Substitutions in a minibinder against a YCII-related domain protein

The target is a bacterial YCII-related domain-containing protein.

Target sequence: MAIIIVTPPKKLSEEDFEKAREDYQSYIKITADIENEIVVLGGEYHADAEKKLLEMGSKQENIWGGGYNLSINEVETNAMINIRTGRNDNPEILDAKIKAKFIKLTEKVLHEFI

Its site is built mostly from loops, with contributions from strands and helices, and mixes hydrophobic, polar and charged groups. The binder has 67 residues and meets the site with two helices and the loop between them.

Starting binder sequence: MTEKELIEAQLEIVKAVLAEIKAILETGDPDKSKYFKIPFLKEMYESLEKEAKEYIKYYEKLLKELQ

Here is the predicted structure of the unmutated complex.
């Protein structure tokens, strides 16, 4: 299983996009640092991508999870890493501004393939 | 809130979320969920279920270590 890390200004290559699709047929896990605009694609667990982002210097408050639904071409904004008691008491990203940043960043990274 | 209380609260939410994921996987219908307002995609919910189970194991281990 491969995780693919996209750090600005780097663009997602076709080879890396295909690697990110290896875990599921209709879904790509997305984990993002919305402040530094770093996107991790693929992998079995959002938690592993979160760990990698933290190791790279990301702050946990900026790390959010979701995915890309290939069957309907929509960004999904649910992940277990989003559950933060007292700040986001839901797997869904509840803050509208944070959700919008996550969606826009995901679409930006994937724009050539969606 | 203490560290133990935060972990207990987090665990309670994850357990409730897992129960709804299981119901969605059984019915194919997320419309009755209070946590999930998104279309059914089996692979996504299966992935969420697997990760939720790992979080429960982790939080339960942490709570035993704090007792």
């Amino acid at each position: 299983m491969a995780i693919i890390i996209v750090t600005p200004p780097k663009k997602l290559s076709e080879e890396d996009f295909e690697k990110a699709r290896e875990d599921y047929q209709s879904y790509i896990k997305i984990t993002a640092d919305i402040e530094n605009e770093i996107v991790v694609l693929g992998g079995e667990y959002h938690a592993d991508a979160e760990k990698k982002l933290l190791e790279m210097g990301s702050k946990q408050e900026n790390i959010w999870g979701g995915g890309y639904n290939l069957s309907i071409n929509e960004v999904e904004t649910n992940a277990m890493i989003n559950i933060r008691t007292g700040r986001n008491d839901n797997p869904e990203i509840l803050d509208a501004k944070i959700k919008a940043k996550f969606i826009k960043l995901t679409e930006k990274v994937l724009h050539e393939f969606i | 809130m203490t560290e133990k209380e935060l972990i207990e609260a987090q665990l309670e939410i994850v357990k409730a979320v897992l129960a709804e994921i299981k119901a969605i996987l059984e019915t194919g219908d997320p419309d009755k969920s209070k946590y999930f307002k998104i279309p059914f995609l089996k692979e996504m919910y299966e992935s969420l279920e697997k990760e939720a189970k790992e979080y429960i194991k982790y939080y339960e281990k942490l709570l035993k270590e704090l007792q």

All structures and binding outcomes here are computational predictions, not measurements. Each round alters the best design so far and is compared with it, and substitutions carry forward only where stated. Target residues are marked as such, and all others belong to the binder.

1. Problem: Does Y35F/E43D improve predicted binding? Solution: No, it is about the same. In helix 2, the shorter Asp43 keeps the hydrogen bonds to the backbone of target Gln25 and Ser26, and trades packing on target Gln25 for another bond to target Ser26. In the loop, Phe35 still touches target Pro91 but leaves target Asn90.

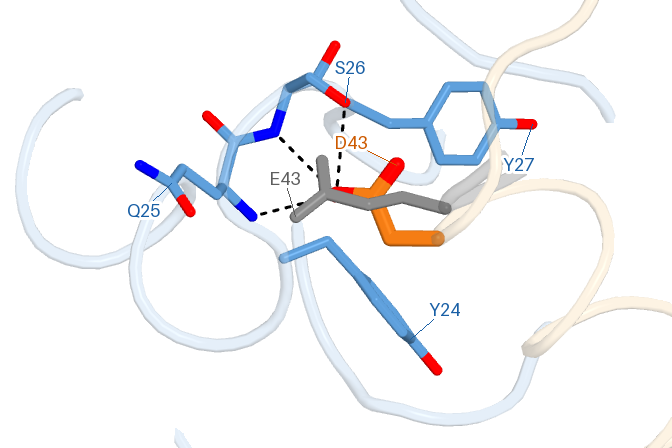
E43D beside target Tyr24, Gln25 and Ser26, with the old side chain gray, the new one orange and target residues blue. Each close-up shows one of several predicted models, with close polar atoms joined by dashes; the description keeps to bonds found in a majority of the models.

2. Problem: Is L41N/E54H expected to enhance or reduce affinity? Solution: It is expected to enhance it, and both substitutions carry forward. Loop residue Leu41 only rests against target Ser26, Tyr27 and Asn69, whereas Asn41 hydrogen-bonds to target Ser26 and Asn69. An amide plausibly suits this polar patch, although His54, which lies against target Tyr45 as Glu54 does, may also contribute.

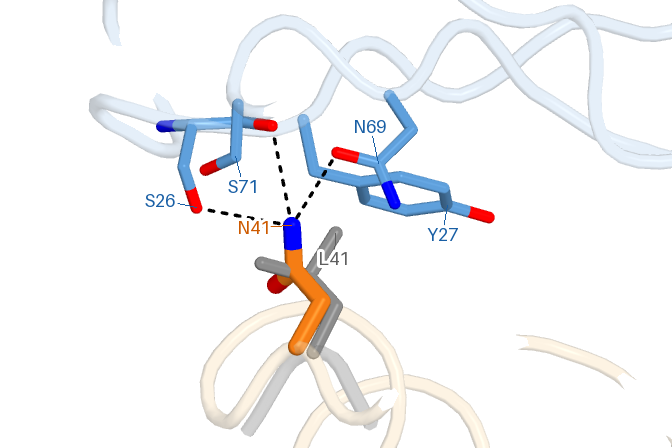
L41N beside target Ser26, Tyr27 and Asn69.

3. Problem: Tighter or looser predicted binding after N41S/M44N? Solution: Looser. Ser41 makes no lasting contact, perhaps being too short to bridge target Ser26 and Asn69. In helix 2, Asn44 stays on target Tyr27 but no longer reaches target Glu76.

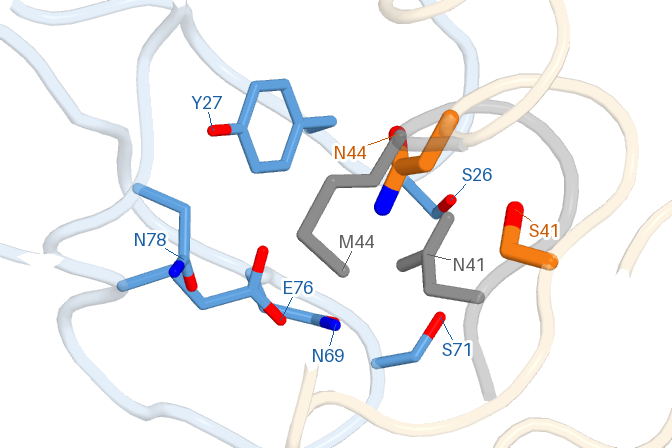
N41S/M44N near target Ser26, Tyr27, Asn69 and Glu76.

4. Problem: True or false: L48Y/E51M would boost predicted affinity. Solution: False; it falls sharply. In helix 2, Glu51 forms a salt bridge with target Lys29 and hydrogen-bonds to target His46. Nonpolar Met51 can do neither, a likely cost. Tyr48, like the leucine, only grazes the target, and Asn41 loses some hydrogen bonding.

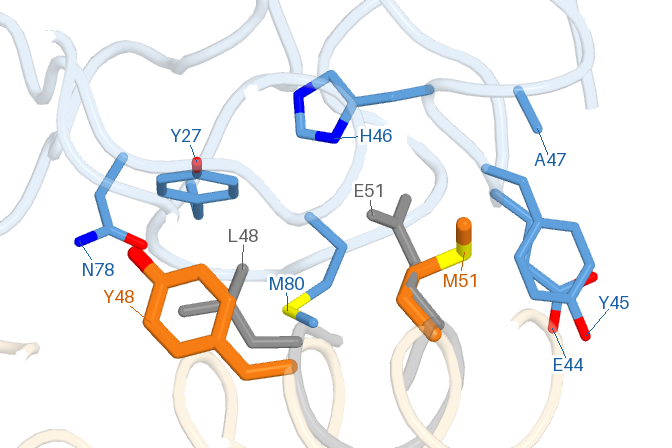
L48Y/E51M near target Tyr45, His46 and Met80.

5. Problem: Does L6S/A52W improve modelled binding? Solution: No, it is a large regression. Ala52 sits against target Met80, and Trp52 also reaches target Ala79 and Pro91. In helix 1, however, Ser6 nearly loses touch with target Thr85, and Gln10 stops hydrogen-bonding to it. The bulky indole may wedge that helix away.

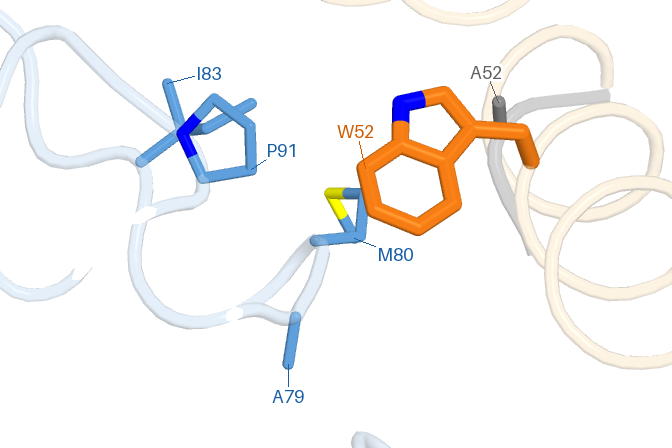
A52W beside target Ala79, Met80 and Pro91.

6. Problem: Is A9V/N41L/A52E expected to enhance or reduce affinity? Solution: A large reduction is expected. Leu41 gives up the hydrogen bonds to target Ser26 and Asn69, and Glu52 puts a charge against hydrophobic target Met80; either could be costly. Val9 touches target Thr85 as alanine does.

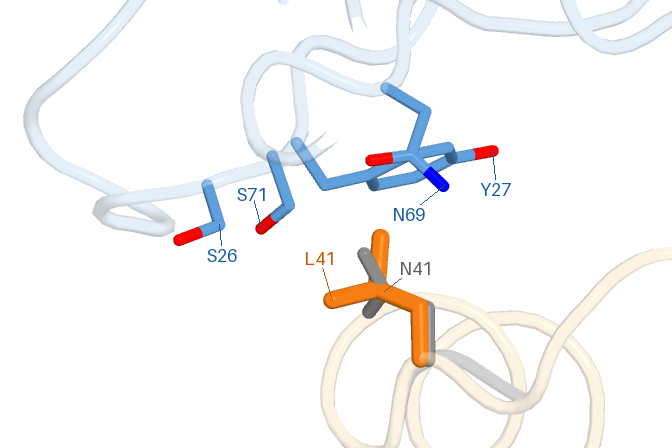
N41L beside target Ser26, Tyr27 and Asn69.

7. Problem: Tighter or looser predicted binding after Q10N/E43D? Solution: Tighter, and this becomes the best design so far. Each side chain shortens by one carbon and keeps its functional group. Asn10 leaves target Ile83 but still hydrogen-bonds to target Thr85, while Asp43 keeps the bonds to target Gln25 and Ser26. Shorter side chains may sacrifice less flexibility on binding. Round 1 hints that E43D is not enough alone, but does not isolate it.

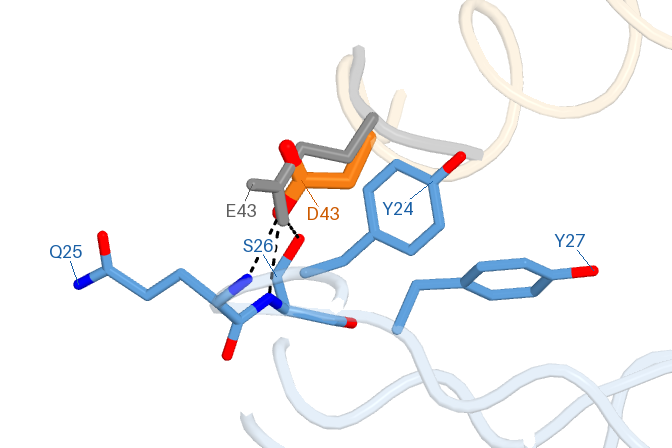
E43D near target Tyr24, Gln25 and Ser26.

8. Problem: True or false: I13Y/K50L would boost computed affinity. Solution: False; it drops steeply. Tyr13 stays on target Ile83 and bonds to the backbone of target Asp89, but nearby Ala9 and Asn10 each lose a contact with target Thr85, suggesting that the larger ring displaces helix 1. Leu50 still touches target Tyr45 but lacks the salt bridge to target Glu44.

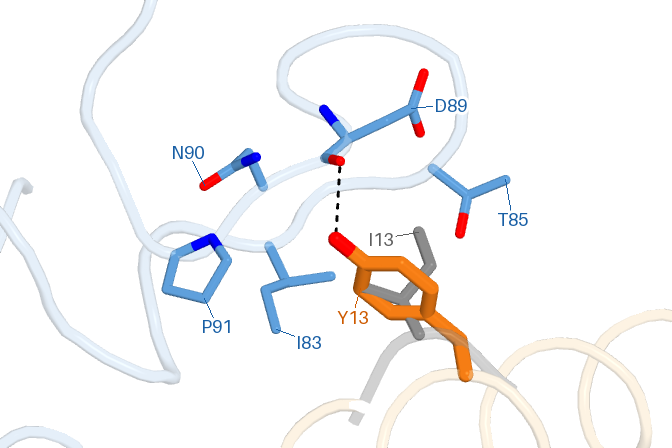
I13Y beside target Ile83, Thr85 and Asp89.

9. Problem: Does D43Y/Y55W improve predicted binding? Solution: No, it is a regression. Tyr43 bonds to target Gln25 but gives up the hold on the backbone of target Gln25 and Ser26, which probably suits a carboxylate better. Farther along helix 2, Trp55 keeps target Ala47 and Ile81 but loses target Met80.

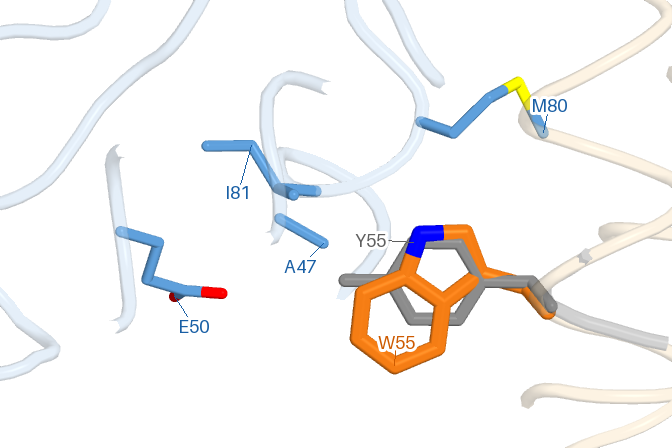
Y55W beside target Ala47, Met80 and Ile81.

10. Problem: Is K50P/Y55F expected to enhance or reduce affinity? Solution: It is expected to do neither. Phe55 leaves target Ala47 but preserves the aromatic packing on target Met80 and Ile81. Pro50 loses the salt bridge to target Glu44, so that pairing seems dispensable, casting more suspicion on I13Y in round 8. The contacts do not explain why a helix tolerates proline here.

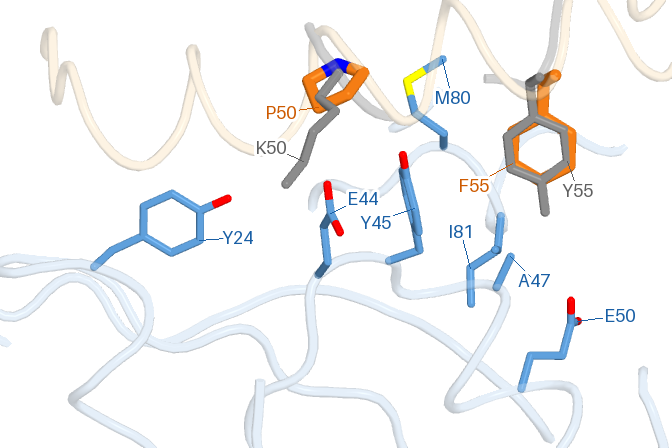
K50P/Y55F near target Glu44, Tyr45, Met80 and Ile81.

11. Problem: Tighter or looser modelled binding after N10M/E51M? Solution: Much looser. Met10 lies against target Ile83 without bonding to target Thr85, and Met51 forfeits the polar links to target Lys29 and His46. Hydrophobic contact appears to be a poor replacement at one or both positions.

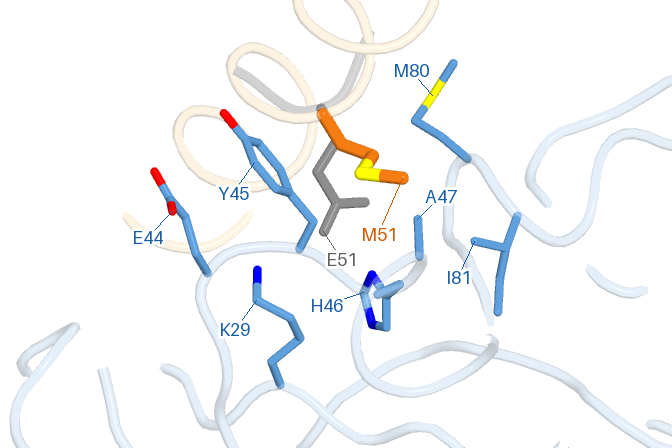
E51M beside target Lys29, Tyr45 and His46.

12. Problem: True or false: I38N/E51Y would boost predicted affinity. Solution: False; it goes far down. Loop residue Asn38 adds a hydrogen bond to target Glu76, and Tyr51 packs broadly and bonds to target Lys29 and Glu44. Yet the salt bridge and the bonds to target His46 vanish, suggesting that extra contact cannot replace the charge.

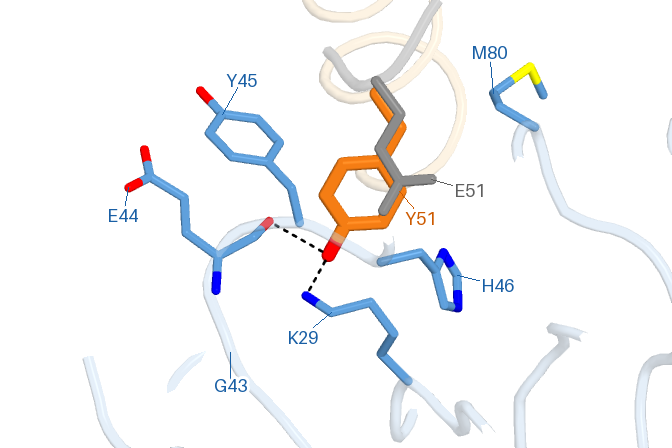
E51Y beside target Lys29, Glu44 and His46.

13. Problem: Does P39S/A52K improve computed binding? Solution: No, it is a large regression. In the loop, Ser39 only brushes target Ile72, where proline rests against it. Lys52 finds no stable partner, and both it and Leu48 are out of contact with target Met80. A floppier loop or a long, charged residue at position 52 could be responsible.

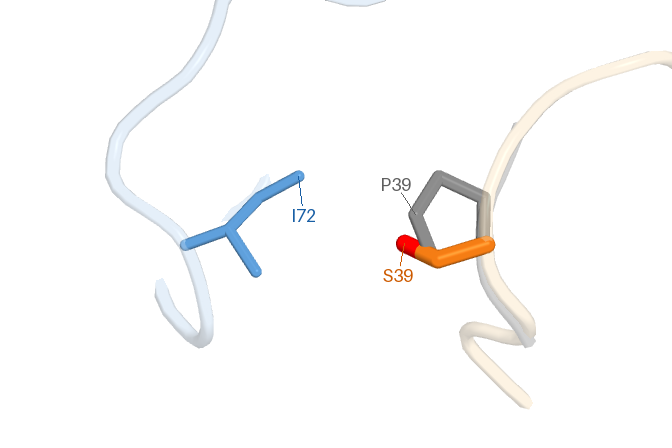
P39S beside target Ile72.

14. Problem: Is L48A/E51Q expected to enhance or reduce affinity? Solution: A strong reduction is expected. Gln51 is about the size of glutamate and still bonds to the backbone of target His46, but cannot form the salt bridge with target Lys29. This again implicates charge, although Ala48 also gives up most of the contact with target Met80.

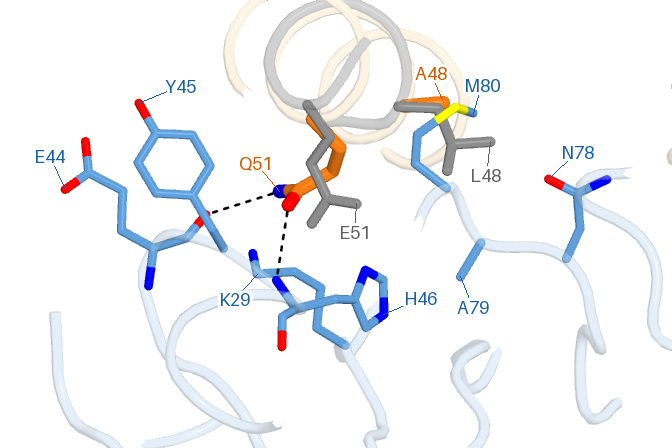
L48A/E51Q near target Lys29, His46 and Met80.

15. Problem: Tighter or looser predicted binding after N10Q/D43E/M44A? Solution: Looser. Gln10 and Glu43 regain packing on target Ile83 and Gln25 respectively, while Ala44 keeps target Tyr27 but loses target Glu76. Since round 7 is reversed, the result fits a preference for the shorter pair, though M44A clouds the comparison.

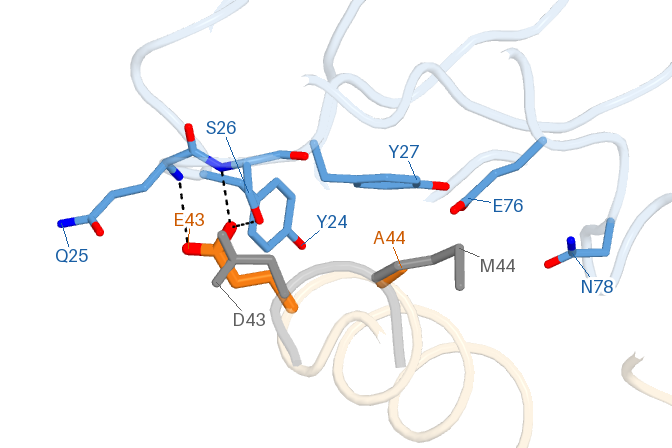
D43E/M44A near target Gln25, Ser26, Tyr27 and Glu76.

16. Problem: True or false: L6S/Y35Q/M44V would boost modelled affinity. Solution: False; it goes down. Gln35 swaps ring packing on target Asn90 for a hydrogen bond, Val44 touches only target Tyr27, and position 6 remains marginal to target Thr85. Asn41 also loses its bond to the backbone of target Ser26, so a disturbed loop may be involved.

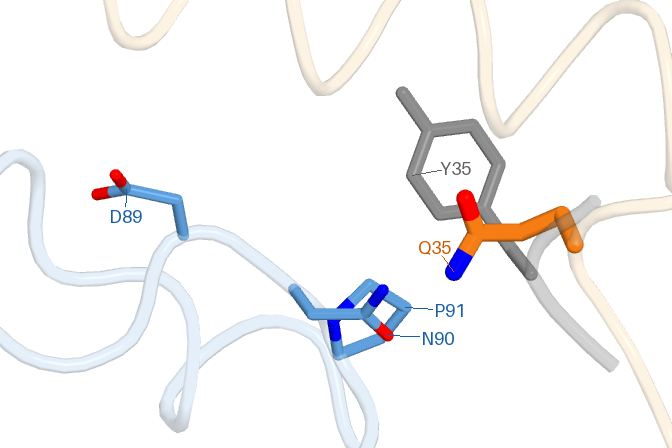
Y35Q beside target Asn90 and Pro91.

17. Problem: Does A9E/V17S improve predicted binding? Solution: No, it stays about level. Glu9 touches target Thr85 as alanine does. In the same helix, the smaller Ser17 keeps target Met80 but leaves target Pro91. Phe36 gains contact with target Met80 as Leu48 loses it, so the changes may balance.

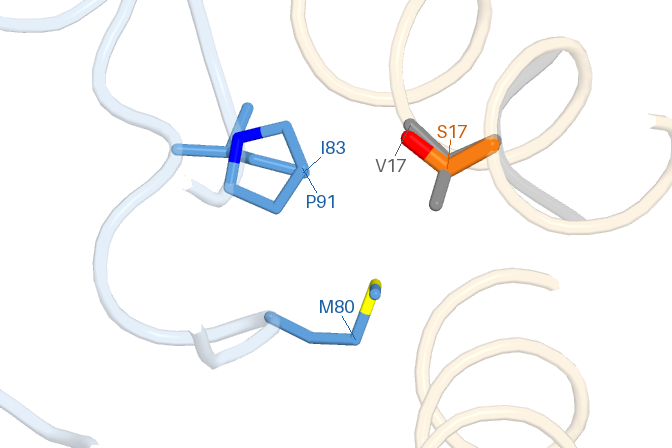
V17S beside target Met80, Ile83 and Pro91.

18. Problem: Is V17S/K34F/M44G expected to enhance or reduce affinity? Solution: It is expected to enhance it, and all three substitutions carry forward. Ser17 behaves as in round 17, loop position 34 has no lasting target contact before or after, and Gly44 merely skims target Tyr27. The contacts do not explain the gain, but it argues against blaming earlier setbacks simply on lost Met44 packing.

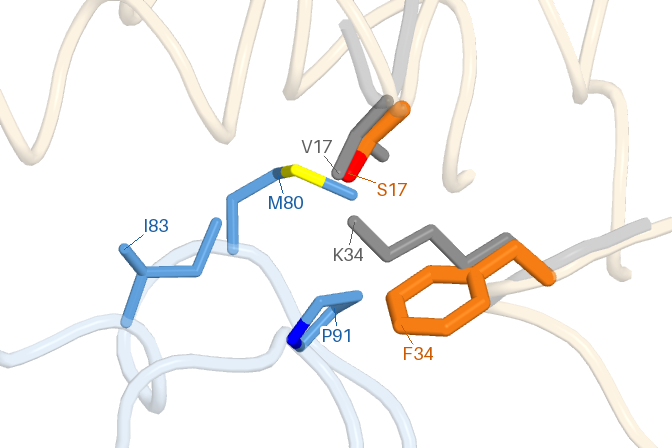
V17S/K34F, shown with target Met80, Ile83 and Pro91.

19. Problem: Tighter or looser computed binding after F36Y/E51Q? Solution: Looser. Tyr36 keeps target Asn78 and Pro91 but loses target Met80. Gln51 hydrogen-bonds to target His46 and Met80 but lacks the salt bridge to target Lys29, a likely cost shared by every replacement of Glu51.

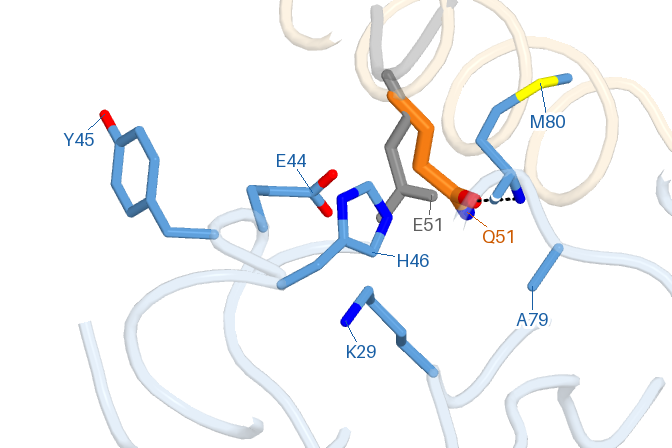
E51Q beside target Lys29, His46 and Met80.

The best design overall comes from round 18 and carries Q10N/V17S/K34F/L41N/E43D/M44G/E54H. It is predicted to bind far better than the starting design, with a confidently modelled interface.

Final binder sequence: MTEKELIEANLEIVKASLAEIKAILETGDPDKSFYFKIPFNKDGYESLEKEAKHYIKYYEKLLKELQ

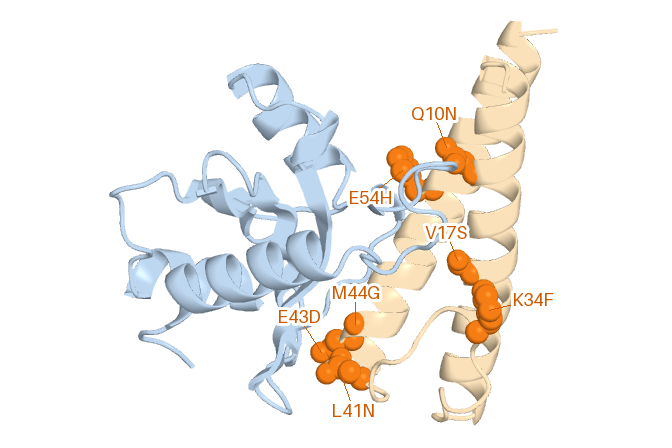
The final complex, with the target pale blue, the binder pale orange and side chains that differ from the start as orange spheres.

Because substitutions always come in groups, what this target wants at each position is an inference. The predictions most consistently favor Glu51, paired with target Lys29 and hydrogen-bonded to target His46. They also favor short polar side chains at three anchors: Asn41 at target Ser26 and Asn69, Asp43 at the backbone of target Gln25 and Ser26, and Asn10 at target Thr85.

Around target Met80, Ile81, Ile83 and Pro91, the predictions favor hydrophobic contact from Ile13, Phe36, a small Ala52 and tyrosine or phenylalanine at position 55. Tyr35 and Pro39 supply further loop packing, while positions 9, 17, 44 and 50 tolerate at least some change. The predictions disfavor removing the charge at position 51, adding bulk or charge at 52, placing a large ring at 13 or 43, and trading the polar anchors for hydrophobic contact.